Mutating a minibinder against an actinomycete acyl carrier protein

The target is an acyl carrier protein from Actinomycetes: MYDQIKHLLVSAFHVDVAEVAPEASLEDLGLDSLDIVELAWALETELRVRITDDELAELQQVSAIVQLAQERAANVV

The starting design is a helical minibinder of 68 residues: MSERERLLYLLDVAIRDYPAEAPDLIRIREEFLRRGDEEGRAFVRAELERMRDRFSPRVIRVLARAAA

Computed backbone of the complex, before any changes:
């Protein structure tokens, strides 16, 4: 999941790959409120994970977002 | 969230965060609401092309993707 979100940030949001780290915040990566809304949409449509822009703005940290995305993307059995 | 709701939400965020562009974005939003989804998206795409040199590149990129 981390690699999928990292790839999405780099490819679709022009985030510098060197800046992406588990401890980085979306603000640190240069994403503003427009980017956060678009990221929520991309997570739902591309990765099939429902995380709202409000949740993304609250979490901020890449590691926290990855953890929540893993919990919500768990399709087992 | 529907594509229509997503575009309206993005327009609202852009109106708040880009005050220099807000008057034109407000007009675009009102015109979008008067149209159906396909016609509205086509109208927004046309307006973004017209405003390409006037709006911030981020506003153009994000809204154009949403209106695609």
């Amino acid at each position: 999941m981390y690699d999928q979100i990292k790839h999405l940030l780099v490819s679709a949001f022009h985030v510098d790959v060197a800046e992406v780290a588990p401890e980085a915040s979306l603000e640190d990566l240069g994403l503003d409120s427009l980017d956060i809304v678009e990221l929520a949409w991309a997570l739902e449509t591309e990765l099939r994970v429902r995380i709202t822009d409000d949740e993304l703005a609250e979490l901020q940290q890449v590691s926290a977002i990855v953890q929540l995305a893993q919990e919500r993307a768990a399709n087992v059995v | 969230m529907s594509e229509r709701e997503r575009l309206l939400y993005l327009l609202d965020v852009a109106i708040r965060d880009y005050p220099a562009e807000a008057p034109d974005l407000i007009r675009i939003r009102e015109e979008f609401l008067r149209r159906g989804d396909e016609e509205g998206r086509a109208f927004v795409r046309a307006e973004l092309e017209r405003m390409r040199d006037r709006f911030s590149p981020r506003v153009i990129r994000v809204l154009a993707r949403a209106a695609a």

The site is a largely helical patch of the target, with nonpolar Leu34, Val37 and Trp41 bordered by acidic Asp32, Asp35, Glu38 and Asp53. The binder's first helix covers the nonpolar residues with Arg6, Tyr9, Leu10, Val13 and Ala14, and its Asp17 hydrogen bonds to the target's Ser33. Its fourth helix adds Val62 and meets the acidic border with Arg58 and Arg65. All structures and outcomes here are computed predictions, and nothing has been measured at the bench.

Mutations are always in the binder. Each mutant is compared with the working design, the best so far, which is initially the starting sequence.

The first mutant combines Val13 to Leu, Val62 to Ala and Arg65 to Met, and it scores below the working design. Val13 normally rests against the target's Ser33 and Leu34, Val62 against its Leu34 and Glu38, and Arg65 forms a salt bridge with Glu38. The mutant cannot be placed reliably, so lost charge and altered packing are only possible explanations.

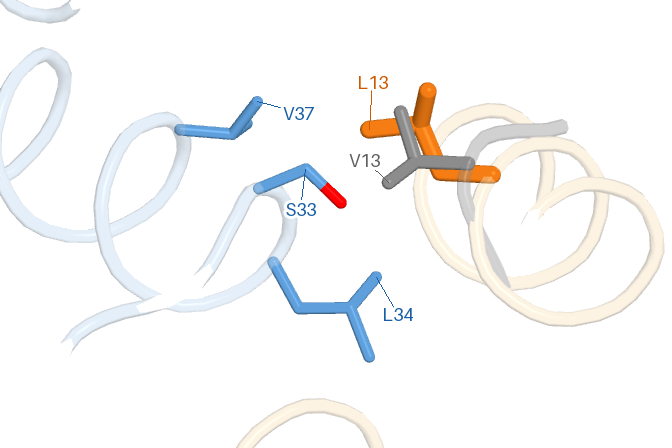
Val13 to Leu beside the target's Ser33, Leu34 and Val37, with the old side chain gray, the new one orange and target residues blue. Each close-up shows one of several predicted models, with close polar atoms joined by dashes; only those that persist from model to model count as bonds in the text.

Tyr18 to Met has a negative predicted effect. From the loop after the first helix, the tyrosine hydrogen bonds to the target's Asp32 and covers Leu34. Methionine has neither the hydroxyl nor the ring, which may be why it fares worse, although its position on the target is uncertain.

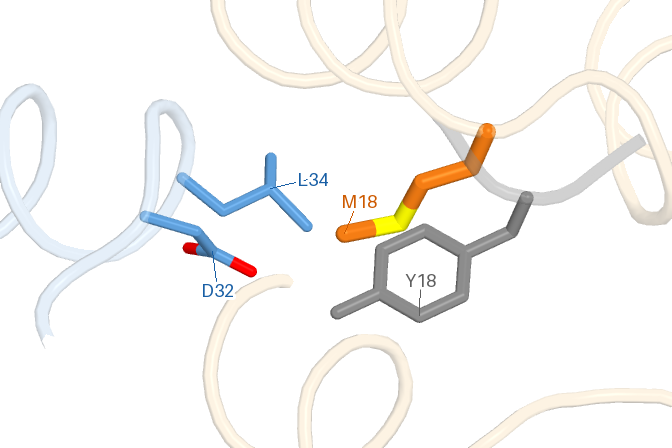
Tyr18 to Met, with the target's Asp32 and Leu34.

Arg6 to Phe scores far above the working design. The arginine lies only against the target's Trp41, whereas the phenylalanine also reaches Val37 and Glu38, suggesting that its flat, nonpolar ring fits this surface well. The binder's Met1 and Glu3 also settle against that tryptophan, and its Leu10 reaches the target's Leu34. This mutant becomes the working design.

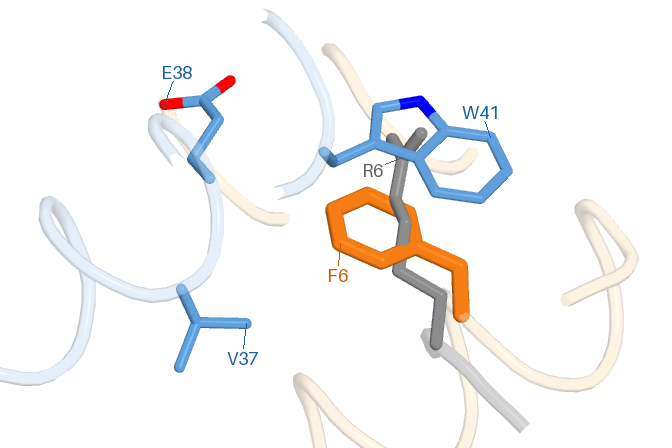
Arg6 to Phe, with the target's Val37, Glu38 and Trp41.

For Ser2 to Ala, Arg58 to Lys and Val59 to Thr together, the predicted effect is negative. Lysine keeps the salt bridges to the target's Asp32 and Asp35 and the hydrogen bond to its Gly30 backbone. Positions 2 and 59 still only graze the target's Trp41 and Leu34, respectively. The contacts do not explain the decline.

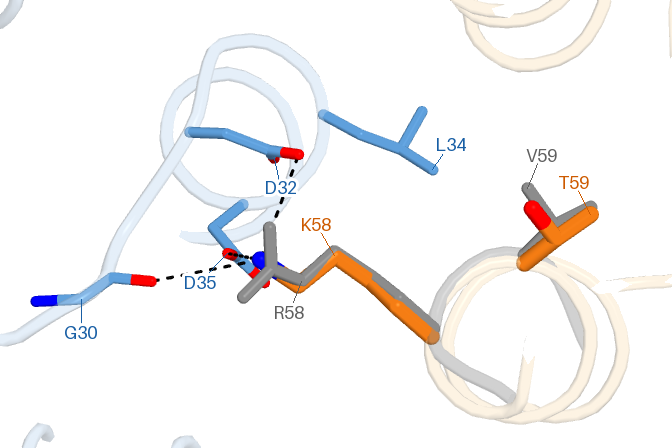
Arg58 to Lys and Val59 to Thr, with the target's Gly30, Asp32, Leu34 and Asp35.

A mutant carrying Tyr9 to Phe, Ala14 to Met and Arg58 to Tyr falls far below the working design. It removes the hydroxyl that bonds to the target's Asp53, adds bulk near Leu34 and takes away the charge that pairs with Asp32 and Asp35. Losing those polar interactions is a plausible cause, but there is no dependable model of this complex.

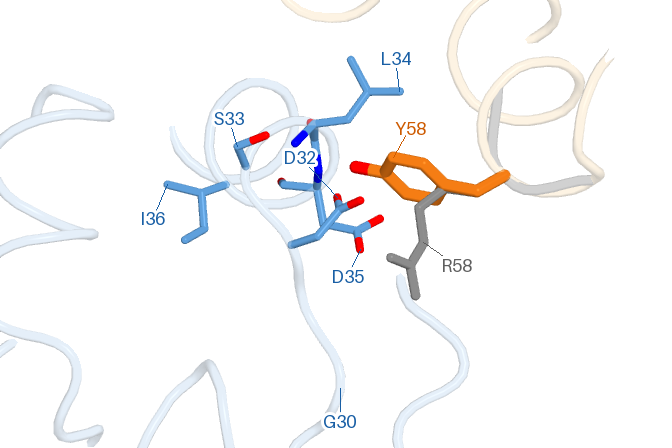
Arg58 to Tyr, laid onto the earlier design's pose, with target residues including Gly30, Asp32, Leu34 and Asp35.

With Met1 to Gln, Tyr9 to Arg and Ile60 to Val, the predicted effect is positive. Arg9 stays against the target's Val37 and replaces a hydrogen bond to Asp53 with salt bridges to Asp53 and Asp54. Gln1 remains on the target's Trp41 and adds a backbone hydrogen bond to Glu44, while position 60 has no lasting contact before or after.

Elsewhere, the binder's Arg58 gains contact with the target's Leu34 as Leu10 loses it, and the hydrogen bonds from Tyr18 and Arg58 to the target's Asp32 and Gly30 disappear. The new charge pairing may outweigh those losses, though no mutation is isolated here. All three pass into the working design.

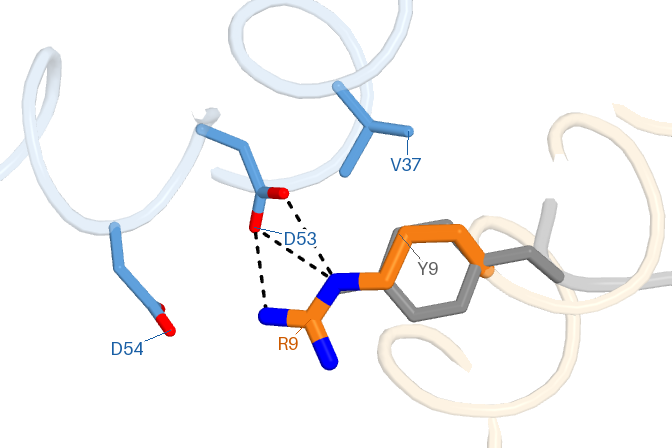
Tyr9 to Arg, with the target's Val37, Asp53 and Asp54.

Gln1 to Tyr has a strongly negative predicted effect. The tyrosine keeps the interactions with the target's Trp41 and Glu44, touches Thr52 and hydrogen bonds to Asp53. Nothing in these contacts accounts for the drop, a reminder that touching more of the target need not improve a design.

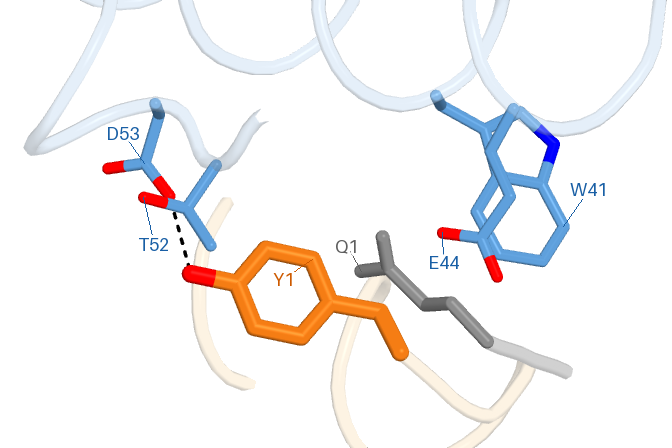
Gln1 to Tyr, with the target's Trp41, Glu44, Thr52 and Asp53.

Arg9 to Ser with Arg58 to Glu scores below the working design. The salt bridges to the target's Asp53, Asp54, Asp32 and Asp35 all go. The short serine only brushes the target's Val37, and the glutamate hardly reaches Asp32 and Leu34. This fits a preference for positive charge opposite those acidic patches.

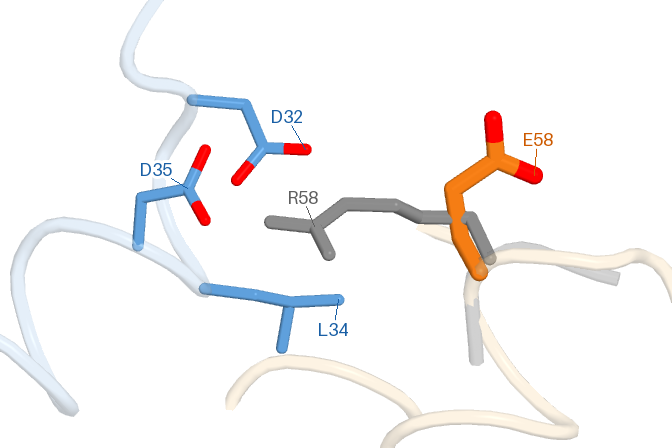
Arg58 to Glu, with the target's Asp32, Leu34 and Asp35.

Pairing Ser2 to Met with Val62 to Met puts the mutant far below the working design. Unlike the serine, Met2 lies firmly against the target's Trp41 and Glu44, but the binder's Gln1 loses its hold on both. Met62 meets the target's Leu34 and Glu38, as valine does. Either a rearranged chain end or extra bulk on the fourth helix could be responsible.

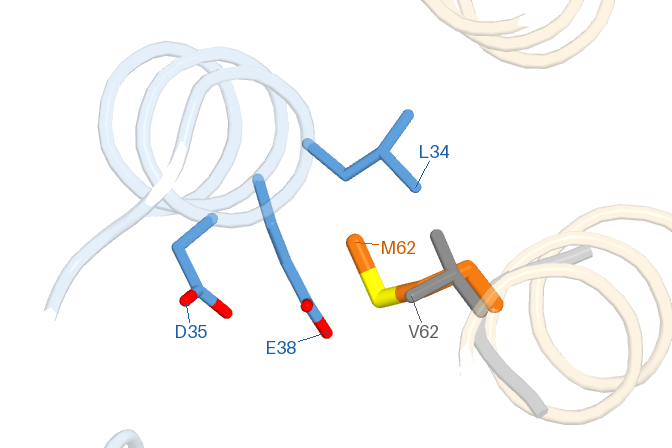
Val62 to Met, with the target's Leu34, Asp35 and Glu38.

The predicted effect of Phe6 to Ile, Arg9 to Glu and Val62 to Ile is large and negative. No trustworthy arrangement of the complex emerges. Judging from the old contacts, the mutant removes the ring beside the target's Trp41, puts a like charge opposite Asp53 and Asp54, and enlarges the side chain against Leu34. Any of these might contribute.

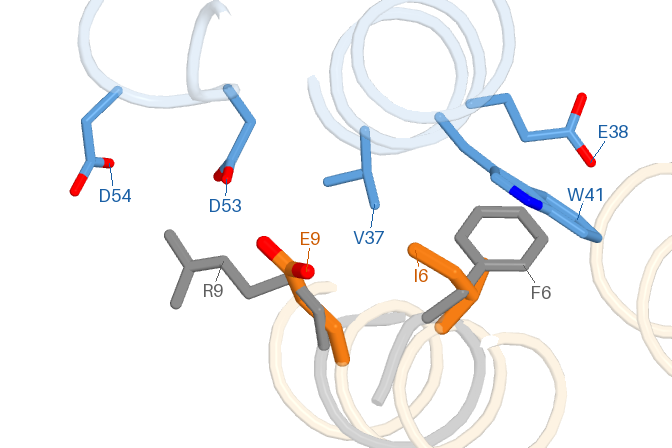
Arg9 to Glu and Phe6 to Ile, with the target's Val37, Glu38, Trp41, Asp53 and Asp54.

Phe6 to Glu alone scores far below the working design. The glutamate holds none of the ring's contacts, probably because a carboxylate is poorly suited to the target's nonpolar Val37 and Trp41 and acidic Glu38. The binder shifts, and its Gln1 and Glu3 leave that tryptophan. New contacts from its Tyr18, Arg58 and Arg61 to the target's Asp32, Asp35 and Glu38, respectively, do not compensate.

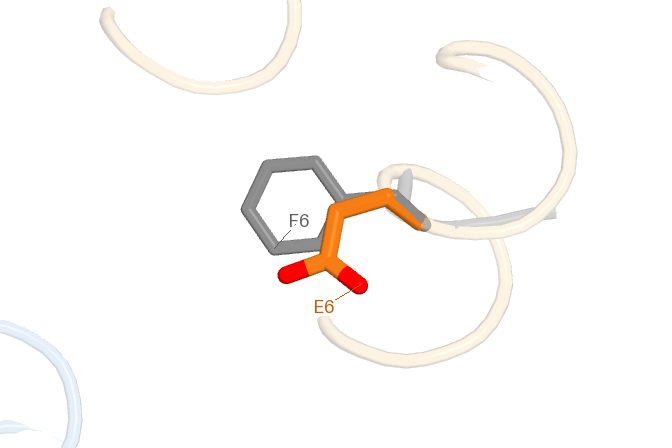
Phe6 to Glu, with the old binder laid onto the new pose and no target residue close enough to draw.

The binder's own Asp53 to Arg, together with Phe55 to Leu, has a positive predicted effect. These positions lie in the third helix and the following loop, and neither holds a contact with the target before or after. The reason is therefore unclear, though a more positive binder might suit this acidic target, or the fold might adjust. Both mutations join the working design.

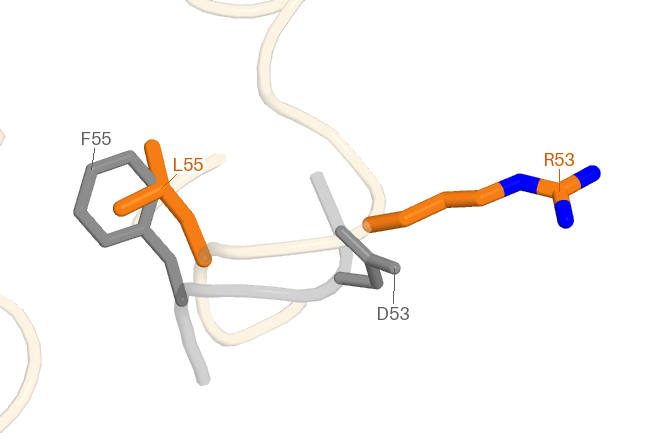
The binder's Asp53 to Arg and Phe55 to Leu, with no target residue near enough to show.

Glu21 to His scores about level with the working design. Neither side chain engages the target from this spot on the second helix, so simply removing a negative charge away from the interface does not seem sufficient to help. The working design keeps Glu21.

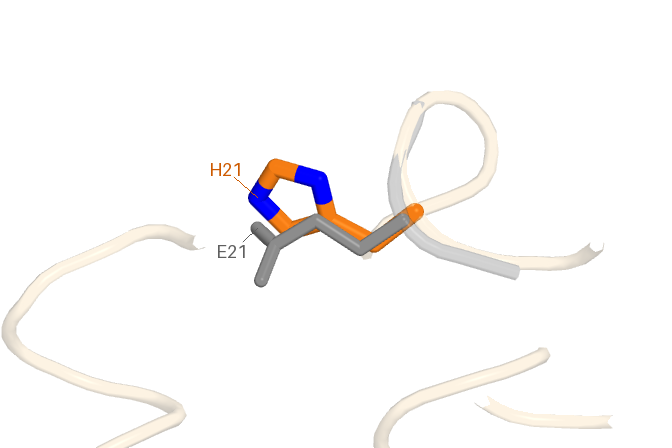
Glu21 to His, with no target residue within drawing range.

Combining Arg16 to Leu, Asp17 to Glu and Val62 to Asn gives a strongly negative predicted effect. Position 16 loses its faint contact with the target's Ser33, and the longer Glu17 touches that serine without the aspartate's hydrogen bond. Asn62 hydrogen bonds to the target's Glu38 but no longer covers Leu34. That new bond may be a poor exchange for what is lost.

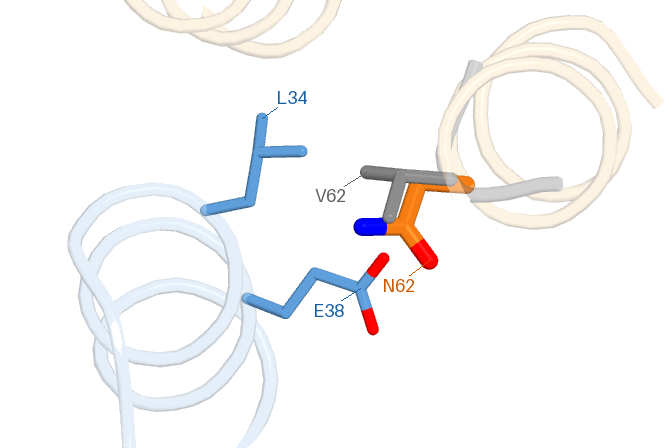
Val62 to Asn, with the target's Leu34 and Glu38.

Phe6 to Arg, which restores the starting residue, scores below the working design. The arginine keeps the target's Trp41 and forms a salt bridge with Glu38, but gives up Val37. The binder's Leu10 gains contact with that glutamate, while Val62 loses its contact and Arg65 its salt bridge. The new ion pair apparently just displaces an existing one, at the cost of the ring's packing.

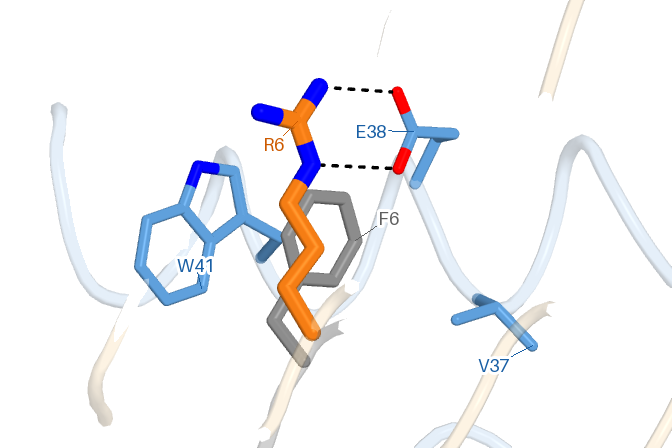
Phe6 to Arg, with the target's Val37, Glu38 and Trp41.

With Phe6 to Trp, Arg16 to Met and Tyr18 to His, the mutant lands far below the working design. The larger ring at position 6 retains the target's Trp41 but misses Val37 and Glu38. Met16 loses the light touch on the target's Ser33, and His18 scarcely meets Leu34. Poorer coverage of the nonpolar patch is a likely shared cause.

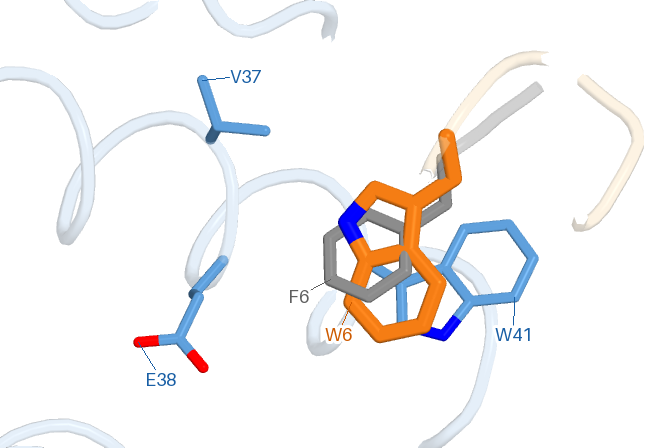
Phe6 to Trp, with the target's Val37, Glu38 and Trp41.

Leu10 to Ile, Tyr18 to Phe and Arg58 to Phe together have a large negative predicted effect. Ile10 reaches the target's Leu34 as well as Val37, Phe18 stays on Leu34, and the binder's Arg65 gains packing against the target's Glu38. Phe58 lies against the target's Asp32 and Leu34 but cannot form salt bridges with Asp32 and Asp35. Added nonpolar contact seems unable to replace that charge pairing.

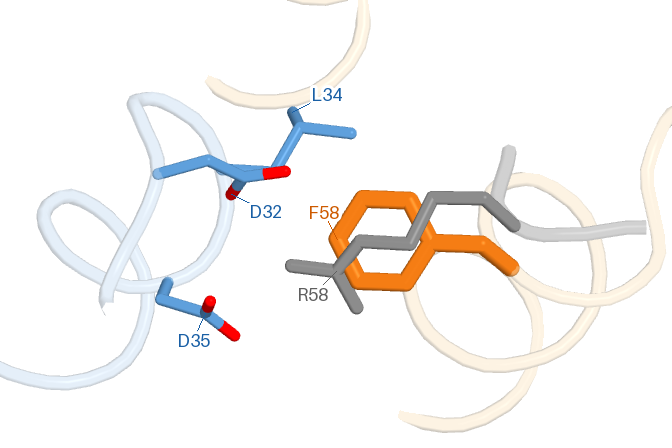
Arg58 to Phe, with the target's Asp32, Leu34 and Asp35.

The mutant with Gln1 to Met, Phe6 to Arg and Val13 to Ile scores far below the working design. Met1 preserves the glutamine's contacts, and Arg6 again pairs with the target's Glu38, which the binder's Val62 releases. Positions 6 and 13 both lose the target's Val37, although Leu10 picks up its Leu34 and Glu38. The drop exceeds that for Phe6 to Arg alone, suggesting a further cost from one or both of the other mutations.

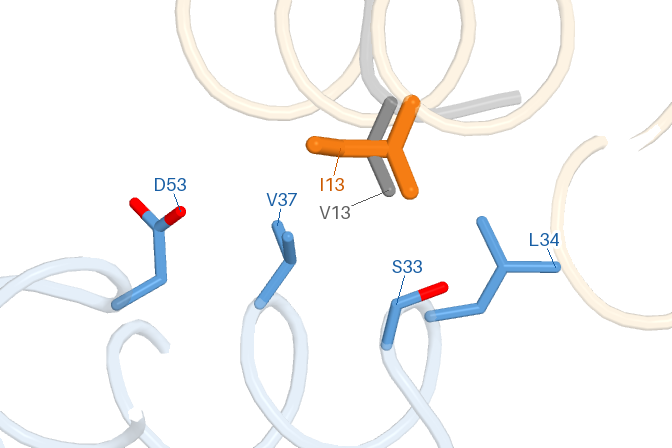
Val13 to Ile, with the target's Ser33, Leu34, Val37 and Asp53.

The best design overall carries Met1 to Gln, Arg6 to Phe, Tyr9 to Arg, Asp53 to Arg, Phe55 to Leu and Ile60 to Val. It scores far above the start, and its interface is predicted with confidence.

Its sequence is: QSEREFLLRLLDVAIRDYPAEAPDLIRIREEFLRRGDEEGRAFVRAELERMRRRLSPRVVRVLARAAA

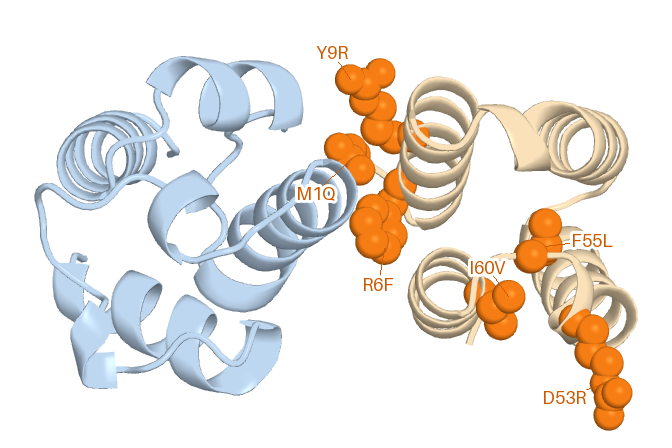
The final complex, with the target pale blue, the binder pale orange and side chains that differ from the start shown as orange spheres.

The predictions favor a binder that fits closely over the target's Leu34, Val37 and Trp41 and offers positive charge to the acids around them. The clearest preference is for Phe at binder position 6, which outperforms both Arg and Glu in single mutations. The binder's Leu10, Val13 and Val62 supply the neighbouring aliphatic surface, and Tyr18 does better than Met over the target's Leu34.

Around that centre, the favored design pairs Arg9 with the target's Asp53 and Asp54, Arg58 with its Asp32 and Asp35, and Arg65 with its Glu38. The binder's Asp17 hydrogen bonds to the target's Ser33, while Gln1 and Glu3 lie against its Trp41. Away from the interface, the binder's Arg53 and Leu55 are favored as a pair.

The predictions argue against a charged residue at position 6 and against Tyr at position 1. They also disfavor mutants that replace the arginines at 9, 58 or 65, change the valines at 13 or 62, or put Ile or Trp at 6, although that evidence comes from combined mutations and is less certain for any one position.